An exposed β-strand edge offers a binder backbone hydrogen bonds, but the side chains around it pose a harder chemical problem. At this site on a galectin from Salmoninae, the salmon and trout subfamily, glutamates and arginines lay intermixed with proline, leucine and tyrosine. A partner had to cover scattered nonpolar surface while leaving the charged groups paired or in water.

Target sequence: MDYQQPFCNPSVPFTGSIQGGLHEGKTITVTGRVLPGARRFHVNLQCGSEDKPDVALHFNPRYDESKHHVACNTMLCSKWGPEERKYYIPMTQEERFTLIFLVNRDSYSVIVNGVHFMEYLHRMLITRVDTIFVYGDVEIECIAFSNPAVTGLQKQPANQAVVM

Starting sequence of the 63-residue minibinder: MENIKVEAEIDEDGRPIVRVRYLDDDSEMVITGVVNYKVKGDYLYTFYADGSQYKVRIARILN

Backbone model:
């Protein structure tokens, strides 16, 4: 089991490595606070840190449109896919939040403040994801990682995520 | 099923969308840019002008 030390009080924008990449059962926990008057912020689970990296999950709360929503999407080869929007933002401006990405075989579970918020199906191989990136009107307290218990084989899940 | 309603709509900006409404708590999810869709089981399948398709899970995860 590979342990990764958390990132403590990182400056935003922030880029950090996800040691060992993503595997089924991995969790990434982001604690922070939405800034006063925030317009939007995002958290990316992505492939490297170059310009326009492939992004497995772009998680993007938007407070600056007529209806507040969270938009989620995937970038492959510099092209965004279809946007999934949920017209409810579970993290309130000026308040602390706890955001958890739980990596399942077929999806991410997104949990905010202990309550399941949404599910996002994988659109690319999760083993390619090795970087977290945070940007926008948010202050981050901690980014922490946990791995699943060792279960023997660490191989590609039987179902296949759509790989572009 | 009866707890989930899926409809094709045009949003306020004239863009085609598919709206998924959860009747038990009035929450909703929207997929943008959709040319066509179908619902099968727990999934919404969306189709786009460039010939691509995507799958979205619309059934709720139980806590």
């Amino acid at each position: 089991m590979d342990y990764q030390q958390p990132f403590c009080n990182p400056s935003v924008p922030f880029t950090g490595s996800i040691q060992g990449g993503l595997h089924e059962g991995k969790t990434i926990t982001v604690t922070g606070r939405v800034l006063p008057g925030a317009r939007r912020f995002h958290v990316n689970l992505q492939c490297g840190s170059e310009d326009k990296p492939d992004v497995a999950l772009h998680f993007n709360p938007r407070y600056d449109e007529s209806k507040h929503h969270v938009a989620c999407n995937t970038m492959l080869c510099s092209k965004w896919g279809p946007e999934e929007r949920k017209y409810y933002i579970p993290m309130t401006q000026e308040e602390r939040f706890t955001l958890i990405f739980l990596v399942n075989r077929d999806s991410y579970s997104v949990i905010v403040n202990g309550v399941h918020f949404m599910e996002y199906l994988h659109r690319m191989l999760i083993t390619r994801v090795d970087t977290i990136f945070v940007y926008g009107d948010v202050e981050i307290e901690c980014i922490a990682f946990s791995n699943p218990a060792v279960t023997g084989l660490q191989k590609q899940p039987a179902n296949q995520a759509v790989v572009m | 099923m009866e707890n989930i309603k899926v409809e094709a709509e045009i949003d306020e900006d004239g863009r085609p969308i598919v709206r998924v409404r959860y009747l038990d708590d009035d929450s909703e999810m929207v997929i943008t840019g959709v040319v066509n869709y179908k619902v099968k089981g727990d999934y919404l399948y969306t189709f786009y002008a460039d010939g691509s398709q995507y799958k979205v899970r619309i059934a709720r995860i139980l806590n």

All structures and binding effects described here were computed, not measured.

In the starting model, the binder's third strand paired with the target, the backbones of E28, V30 and T32 hydrogen-bonding to those of target Y87, R85 and E83, respectively. Side chains from the fifth and sixth strands met target P82, E84, E119, L121 and R123, and the C-terminal loop reached target H116.

The first trial made the change M29L in the binder's third strand, where methionine only grazed target R85. Predicted binding was essentially unchanged, and the starting design remained the running best. Leucine brushed target E84, R85 and K86 without settling firmly against any of them.

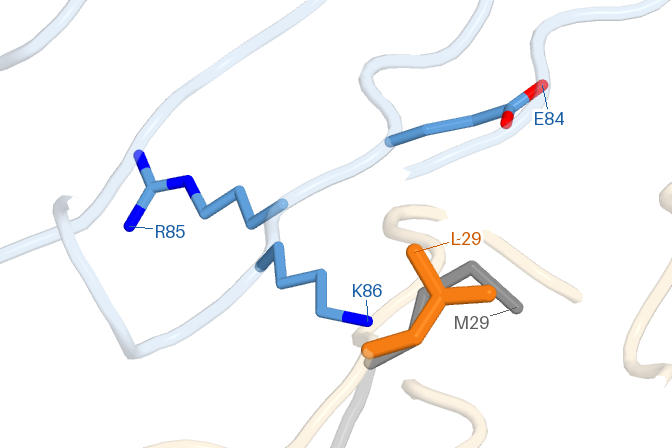
M29L is shown with the old side chain in gray, the new one in orange, and target E84, R85 and K86 in blue. Dashes in these pictures mark polar contacts in a single prediction; the text counts only contacts that most of the models share.

Trial 2 introduced I61L in the C-terminal loop, where isoleucine rested against target H116. The modelled interaction held level, and the change was not kept. Leucine met the same histidine, suggesting that this contact was indifferent to where the side chain branched.

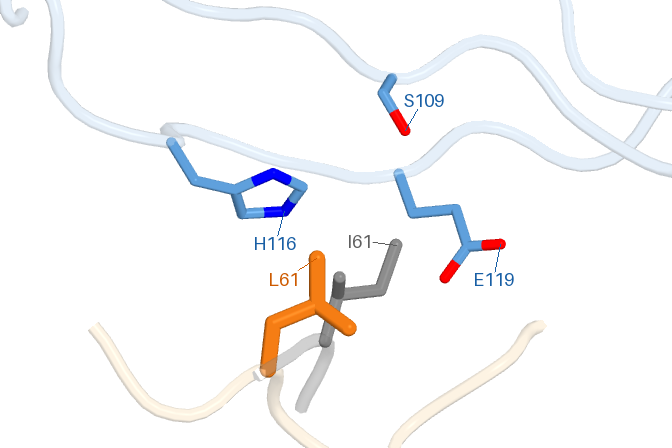
I61L is shown with target S109, H116 and E119.

In trial 3, I31H replaced a third-strand isoleucine that lay against target E84. The variant was expected to bind about as well as the running best and was set aside. Histidine kept the contact. Elsewhere, binder M29 gained a contact with target K86, while V56 and I61 parted from target E84 and H116, shifts that may have offset one another.

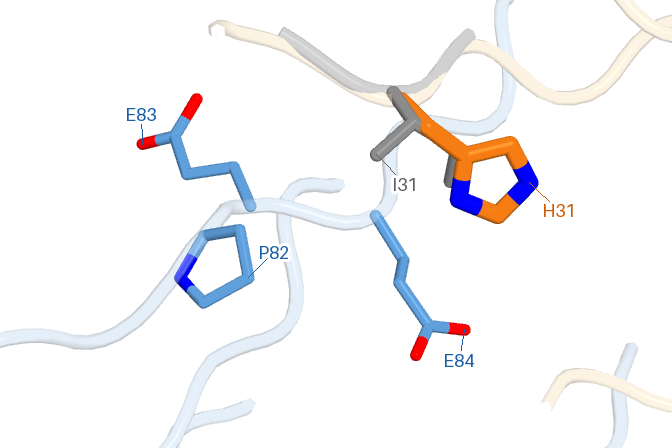
I31H is shown with target P82, E83 and E84.

Trial 4 tested M1L at the binder's N-terminus, which had no lasting contact with the target. Predicted binding stayed much the same, and methionine was retained. Leucine was equally uninvolved in the interface.

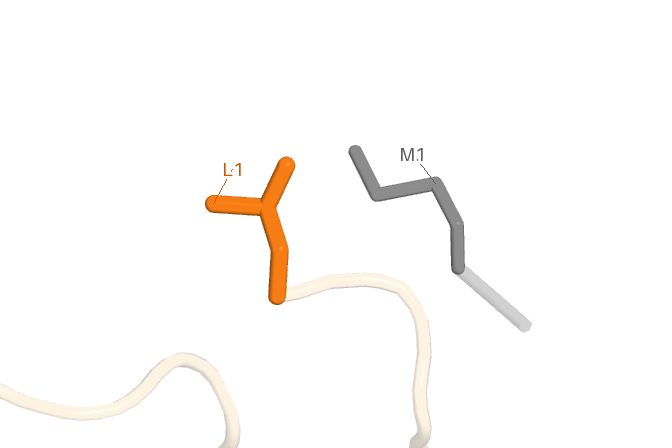
M1L is shown with the old binder laid onto the new pose and no target residue near enough to draw.

Trial 5 combined two changes, T32D/I61L. Binder T32 paired through its backbone with target E83, and I61 touched target H116. The modelled interaction was neither stronger nor weaker, so neither change was kept. Both contacts survived, and the aspartate formed a salt bridge with target R85 while also lying against the negatively charged E83. Attraction and repulsion may have roughly cancelled.

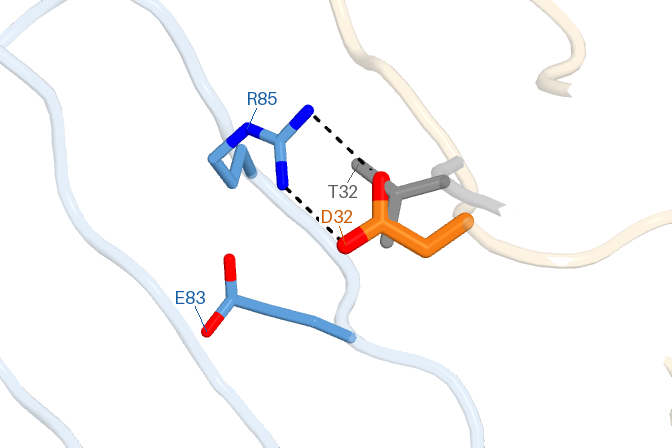
T32D is shown with target E83 and R85.

Trial 6 made the change R57Y in the sixth strand, where arginine formed a salt bridge with target E119 and leaned on target L121. The variant was predicted to bind more tightly and became the running best. Tyrosine gave up the ion pair but lay against both residues. An exposed salt bridge often yields little net energy because water competes for its charges, and a less flexible aromatic side chain plausibly made better use of the leucine and the glutamate's methylene groups.

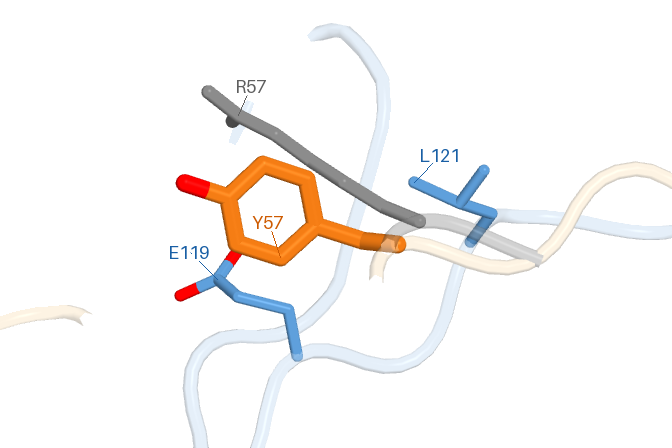
R57Y is shown with target E119 and L121.

Trial 7 added V56S/N63D to this design. Binder V56, in the sixth strand, sat against target E84, while the terminal N63 touched target V115 and H116 and hydrogen-bonded to the latter's backbone. The modelled interaction got weaker, and the pair was dropped. Serine made a hydrogen bond to E84, but the aspartate held no stable contact, and binder T32 lost a hydrogen bond to the backbone of target E83. Either the reduced nonpolar surface or the released terminus could have been responsible.

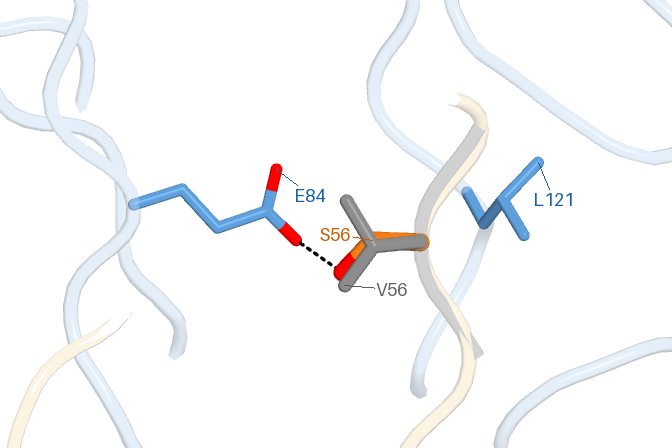
V56S is shown with target E84 and L121.

Trial 8 revisited M29L, with the methionine now resting on target E84. Predicted binding was again about equal to that of the running best, which stood. Leucine preserved the contact, and binder Y54 and K55 picked up packing and a backbone hydrogen bond, respectively, with target N159. These additions brought no evident advantage.

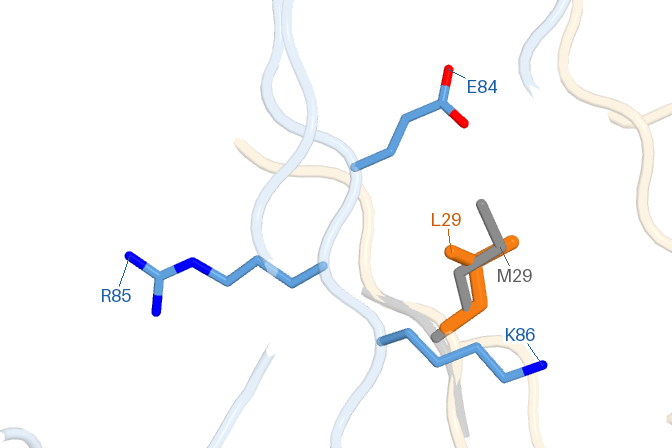
M29L is shown with target E84, R85 and K86.

In trial 9, K55H replaced a sixth-strand lysine lying along target L121. The change was predicted to diminish binding and was discarded. Histidine still touched L121, but binder Y57 no longer did. The ring may have shared the leucine's surface less readily than the flexible lysine chain had.

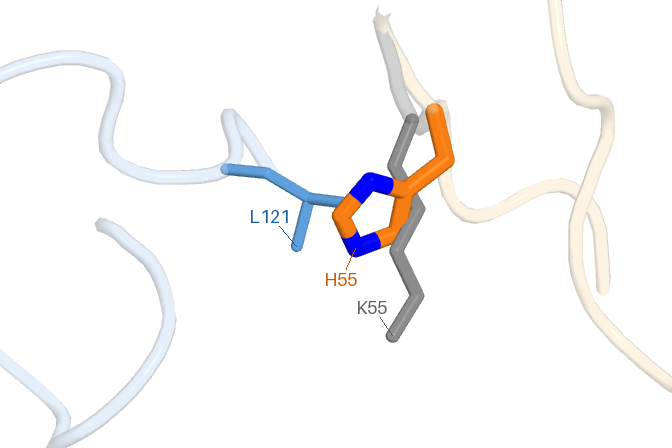
K55H is shown with target L121.

Trial 10 tested T32L/Y43W. Binder T32 held target E83 through backbone pairing, a further hydrogen bond to its backbone and close packing, while Y43, in the fifth strand, met target L121. The variant was a far poorer predicted binder and was rejected. It could not be placed reliably on the target, so its contacts offered no explanation. Loss of the threonine hydroxyl and crowding by the larger indole were both possible causes.

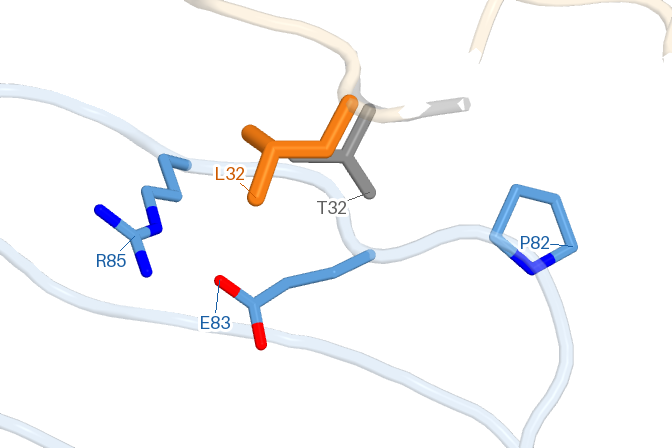
T32L is shown with target P82, E83 and R85.

Trial 11 introduced I61K, where the loop isoleucine now touched both target H116 and E119. The modelled interaction was about as strong as before, and isoleucine stayed. Lysine kept both contacts and added a salt bridge to E119, whose benefit was perhaps spent on desolvating the charges and ordering a long side chain.

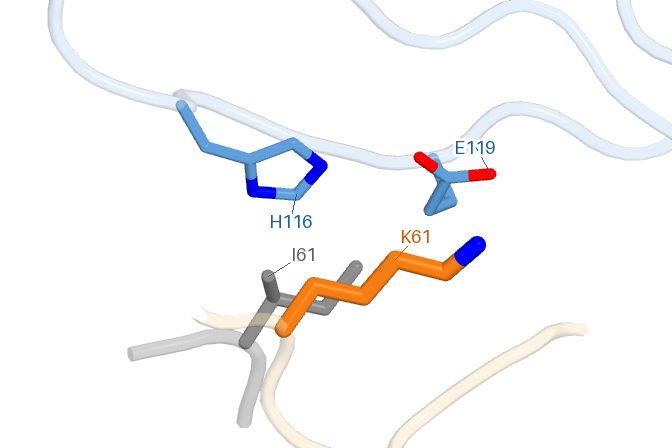
I61K is shown with target H116 and E119.

In trial 12, Q53E altered a sixth-strand glutamine that had no persistent partner on the target. It left predicted binding much as it was and was not adopted. Glutamate found no partner either, so its charge probably remained in water.

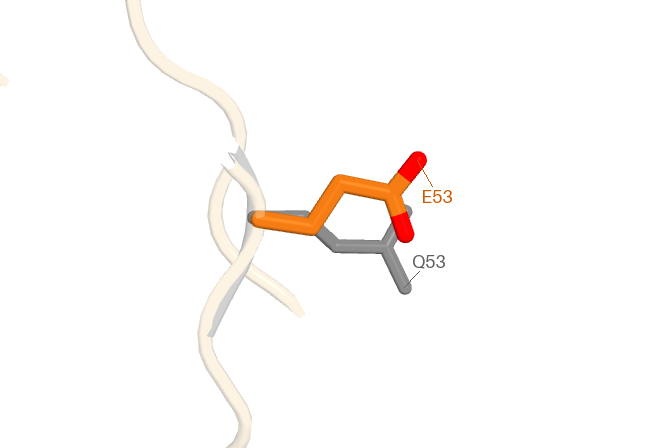
Q53E is shown with no target residue near enough to draw.

Trial 13 made the changes T32Y/K55I, replacing the threonine hydrogen-bonded to target E83 and the lysine beside target L121. This design was expected to be a weaker binder and was not carried forward. Tyrosine kept the backbone pairing, lay against target R85 and hydrogen-bonded to R85 and Y87, but lacked threonine's other contacts with E83. Isoleucine still met L121, and binder E28 gained a salt bridge to target K67. The new contacts may not have made up for threonine's close fit, although the loss could also have come from replacing K55.

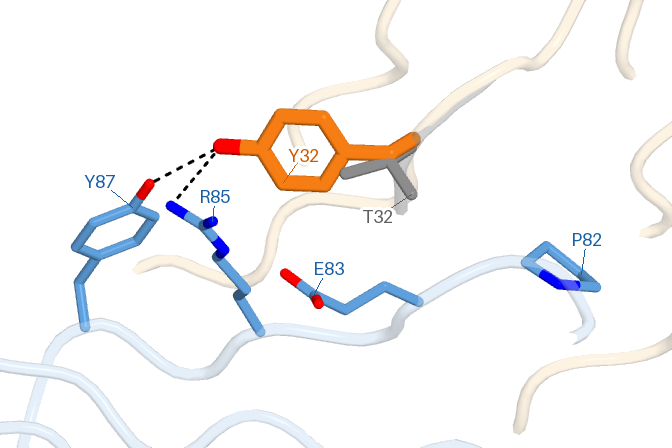
T32Y is shown with target P82, E83, R85 and Y87.

Trial 14 tested R21F in the second strand, at a position that did not engage the target. There was no appreciable shift in the modelled interaction, and arginine was retained. The phenylalanine likewise stayed out of the interface.

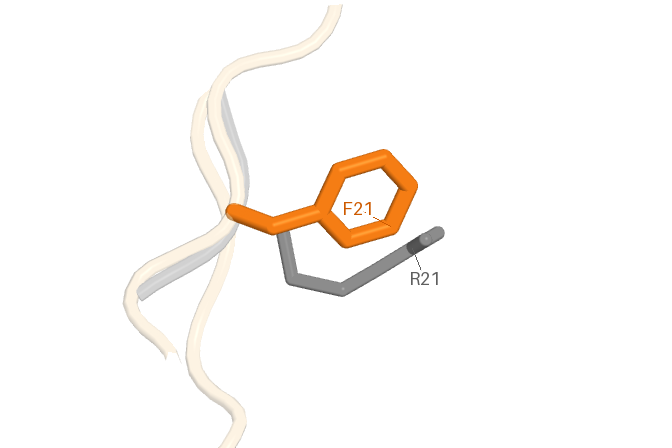
R21F is shown with no target residue within drawing range.

Trial 15 introduced I31H/V56L at two binder positions that both lay against target E84. The variant was predicted to bind far more weakly and was discarded. No dependable bound arrangement emerged. Since I31H alone had been tolerated in the starting design, suspicion fell on V56L, though this trial could not exclude a joint effect.

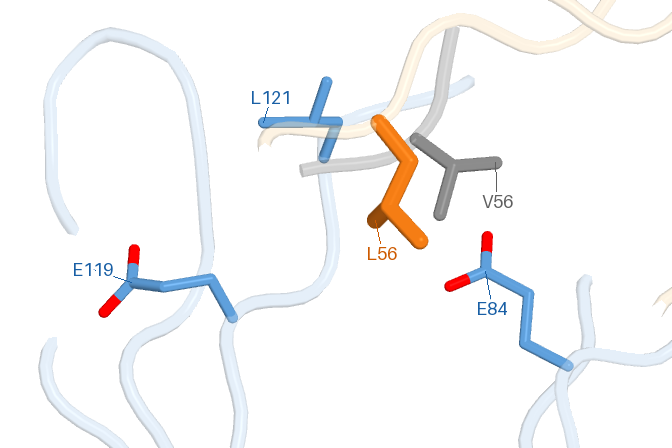
V56L is shown with target E84, E119 and L121, the variant laid onto the earlier design's pose.

In trial 16, Y48H replaced a fifth-strand tyrosine that rested on target P82. The modelled interaction got much stronger, and this design, which also carried R57Y, became the running best. Histidine rested on the same proline, so the contacts alone did not explain the size of the gain. Aromatic rings pair well with proline, and the smaller one may have done so while fitting more easily beside the target's loop.

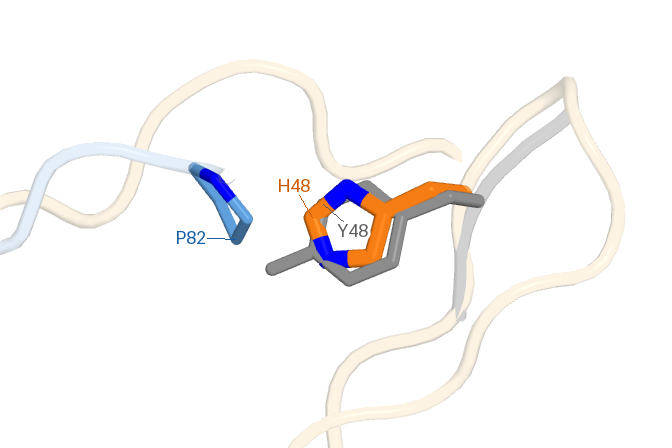
Y48H is shown with target P82.

Trial 17 made the change N63P at the binder's C-terminus, which by then only skimmed target V115 and H116. The variant was a comparable predicted binder and was not kept. Proline made no lasting contact, and there had apparently been little to lose in this design.

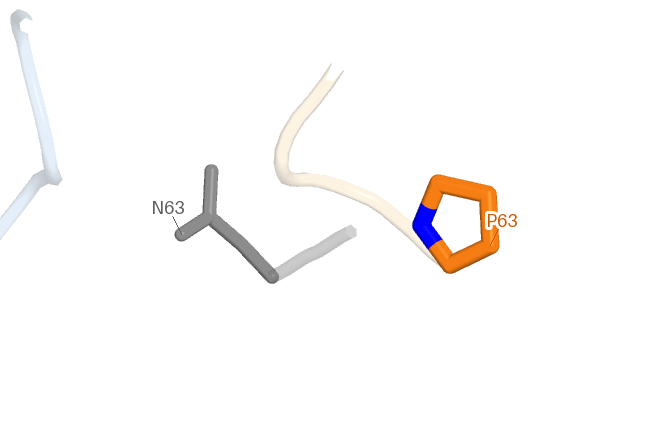
N63P is shown with the old binder laid onto the new pose and no target residue near enough to draw.

Trial 18 tested V56L alone, replacing the valine against target E84. The change was predicted to diminish binding sharply and was rejected. Once more the binder had no well-defined position on the target, showing that V56L could cause this without I31H. Leucine is longer than valine and lacks its strand-favoring β-branch, so the position probably depended on shape as well as nonpolar character.

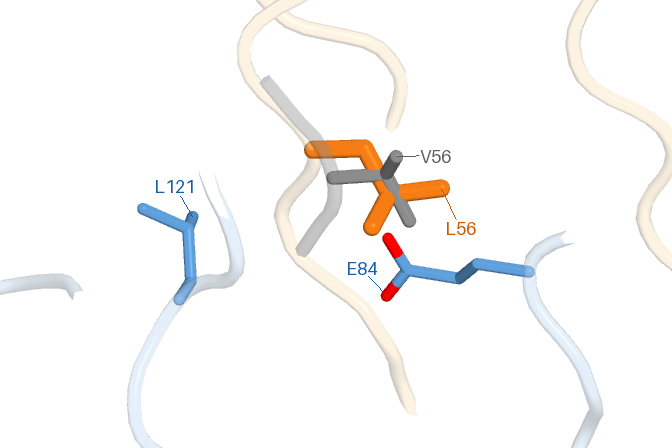
V56L is shown with target E84 and L121.

Trial 19 combined V18A/L62P, in the second strand and the C-terminal loop, where neither original residue had a sustained contact with the target. The pair was predicted to boost binding and joined the running best. Neither new residue engaged the target, leaving the gain unexplained by direct contacts. Proline may have stiffened the loop beside binder I61, or alanine may have adjusted the binder's own packing, but their effects were not separated.

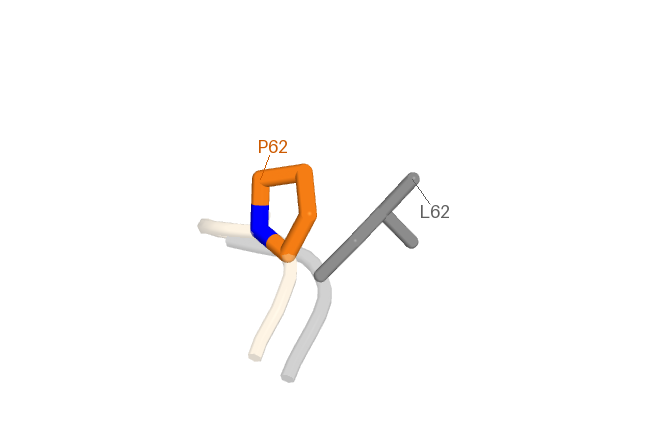
L62P is shown with no target residue close enough to draw.

The best design overall carried V18A/Y48H/R57Y/L62P. Its interface was modelled with confidence, and it was expected to be a far stronger binder than the starting design.

Final sequence: MENIKVEAEIDEDGRPIARVRYLDDDSEMVITGVVNYKVKGDYLYTFHADGSQYKVYIARIPN

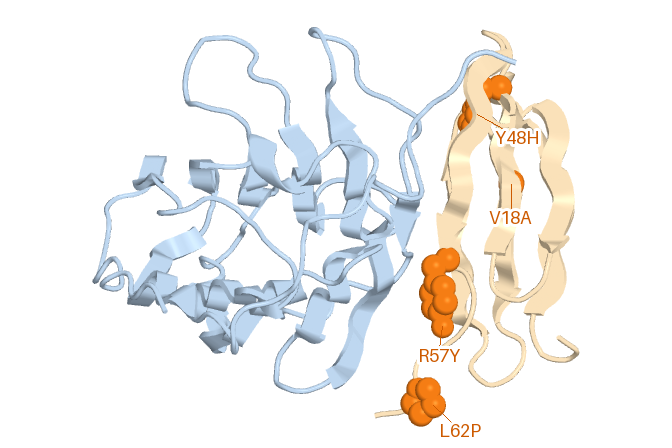
The final complex is shown with the target in pale blue, the binder in pale orange, and the side chains that differ from the start as orange spheres.

The predictions favored a binder that paired with the target's strand edge through the backbones of E28, V30 and T32, and covered the adjoining surface with side chains of suitable size. The clearest preferences were for histidine over tyrosine at binder position 48, against target P82; tyrosine over arginine at 57, across target E119 and L121; and a compact valine at 56, against target E84. Around these, binder Y43 and K55 met target L121, while Y54 spanned target P82, R123, N159 and A161. Threonine suited position 32, and aspartate was tolerated there. Larger residues at 32 appeared only in poorer predicted binders, though always alongside another change. Positions 29, 31 and 61 accepted the single replacements tried, and A18 with P62 was favored as a pair.

The predictions argued most strongly against leucine at 56 and the T32L/Y43W pair, and also against histidine at 55, V56S/N63D and T32Y/K55I. Although the site was rich in charge, no variant that added a salt bridge was predicted to bind more tightly, which suggested that this target rewarded a close fit more than extra ion pairs.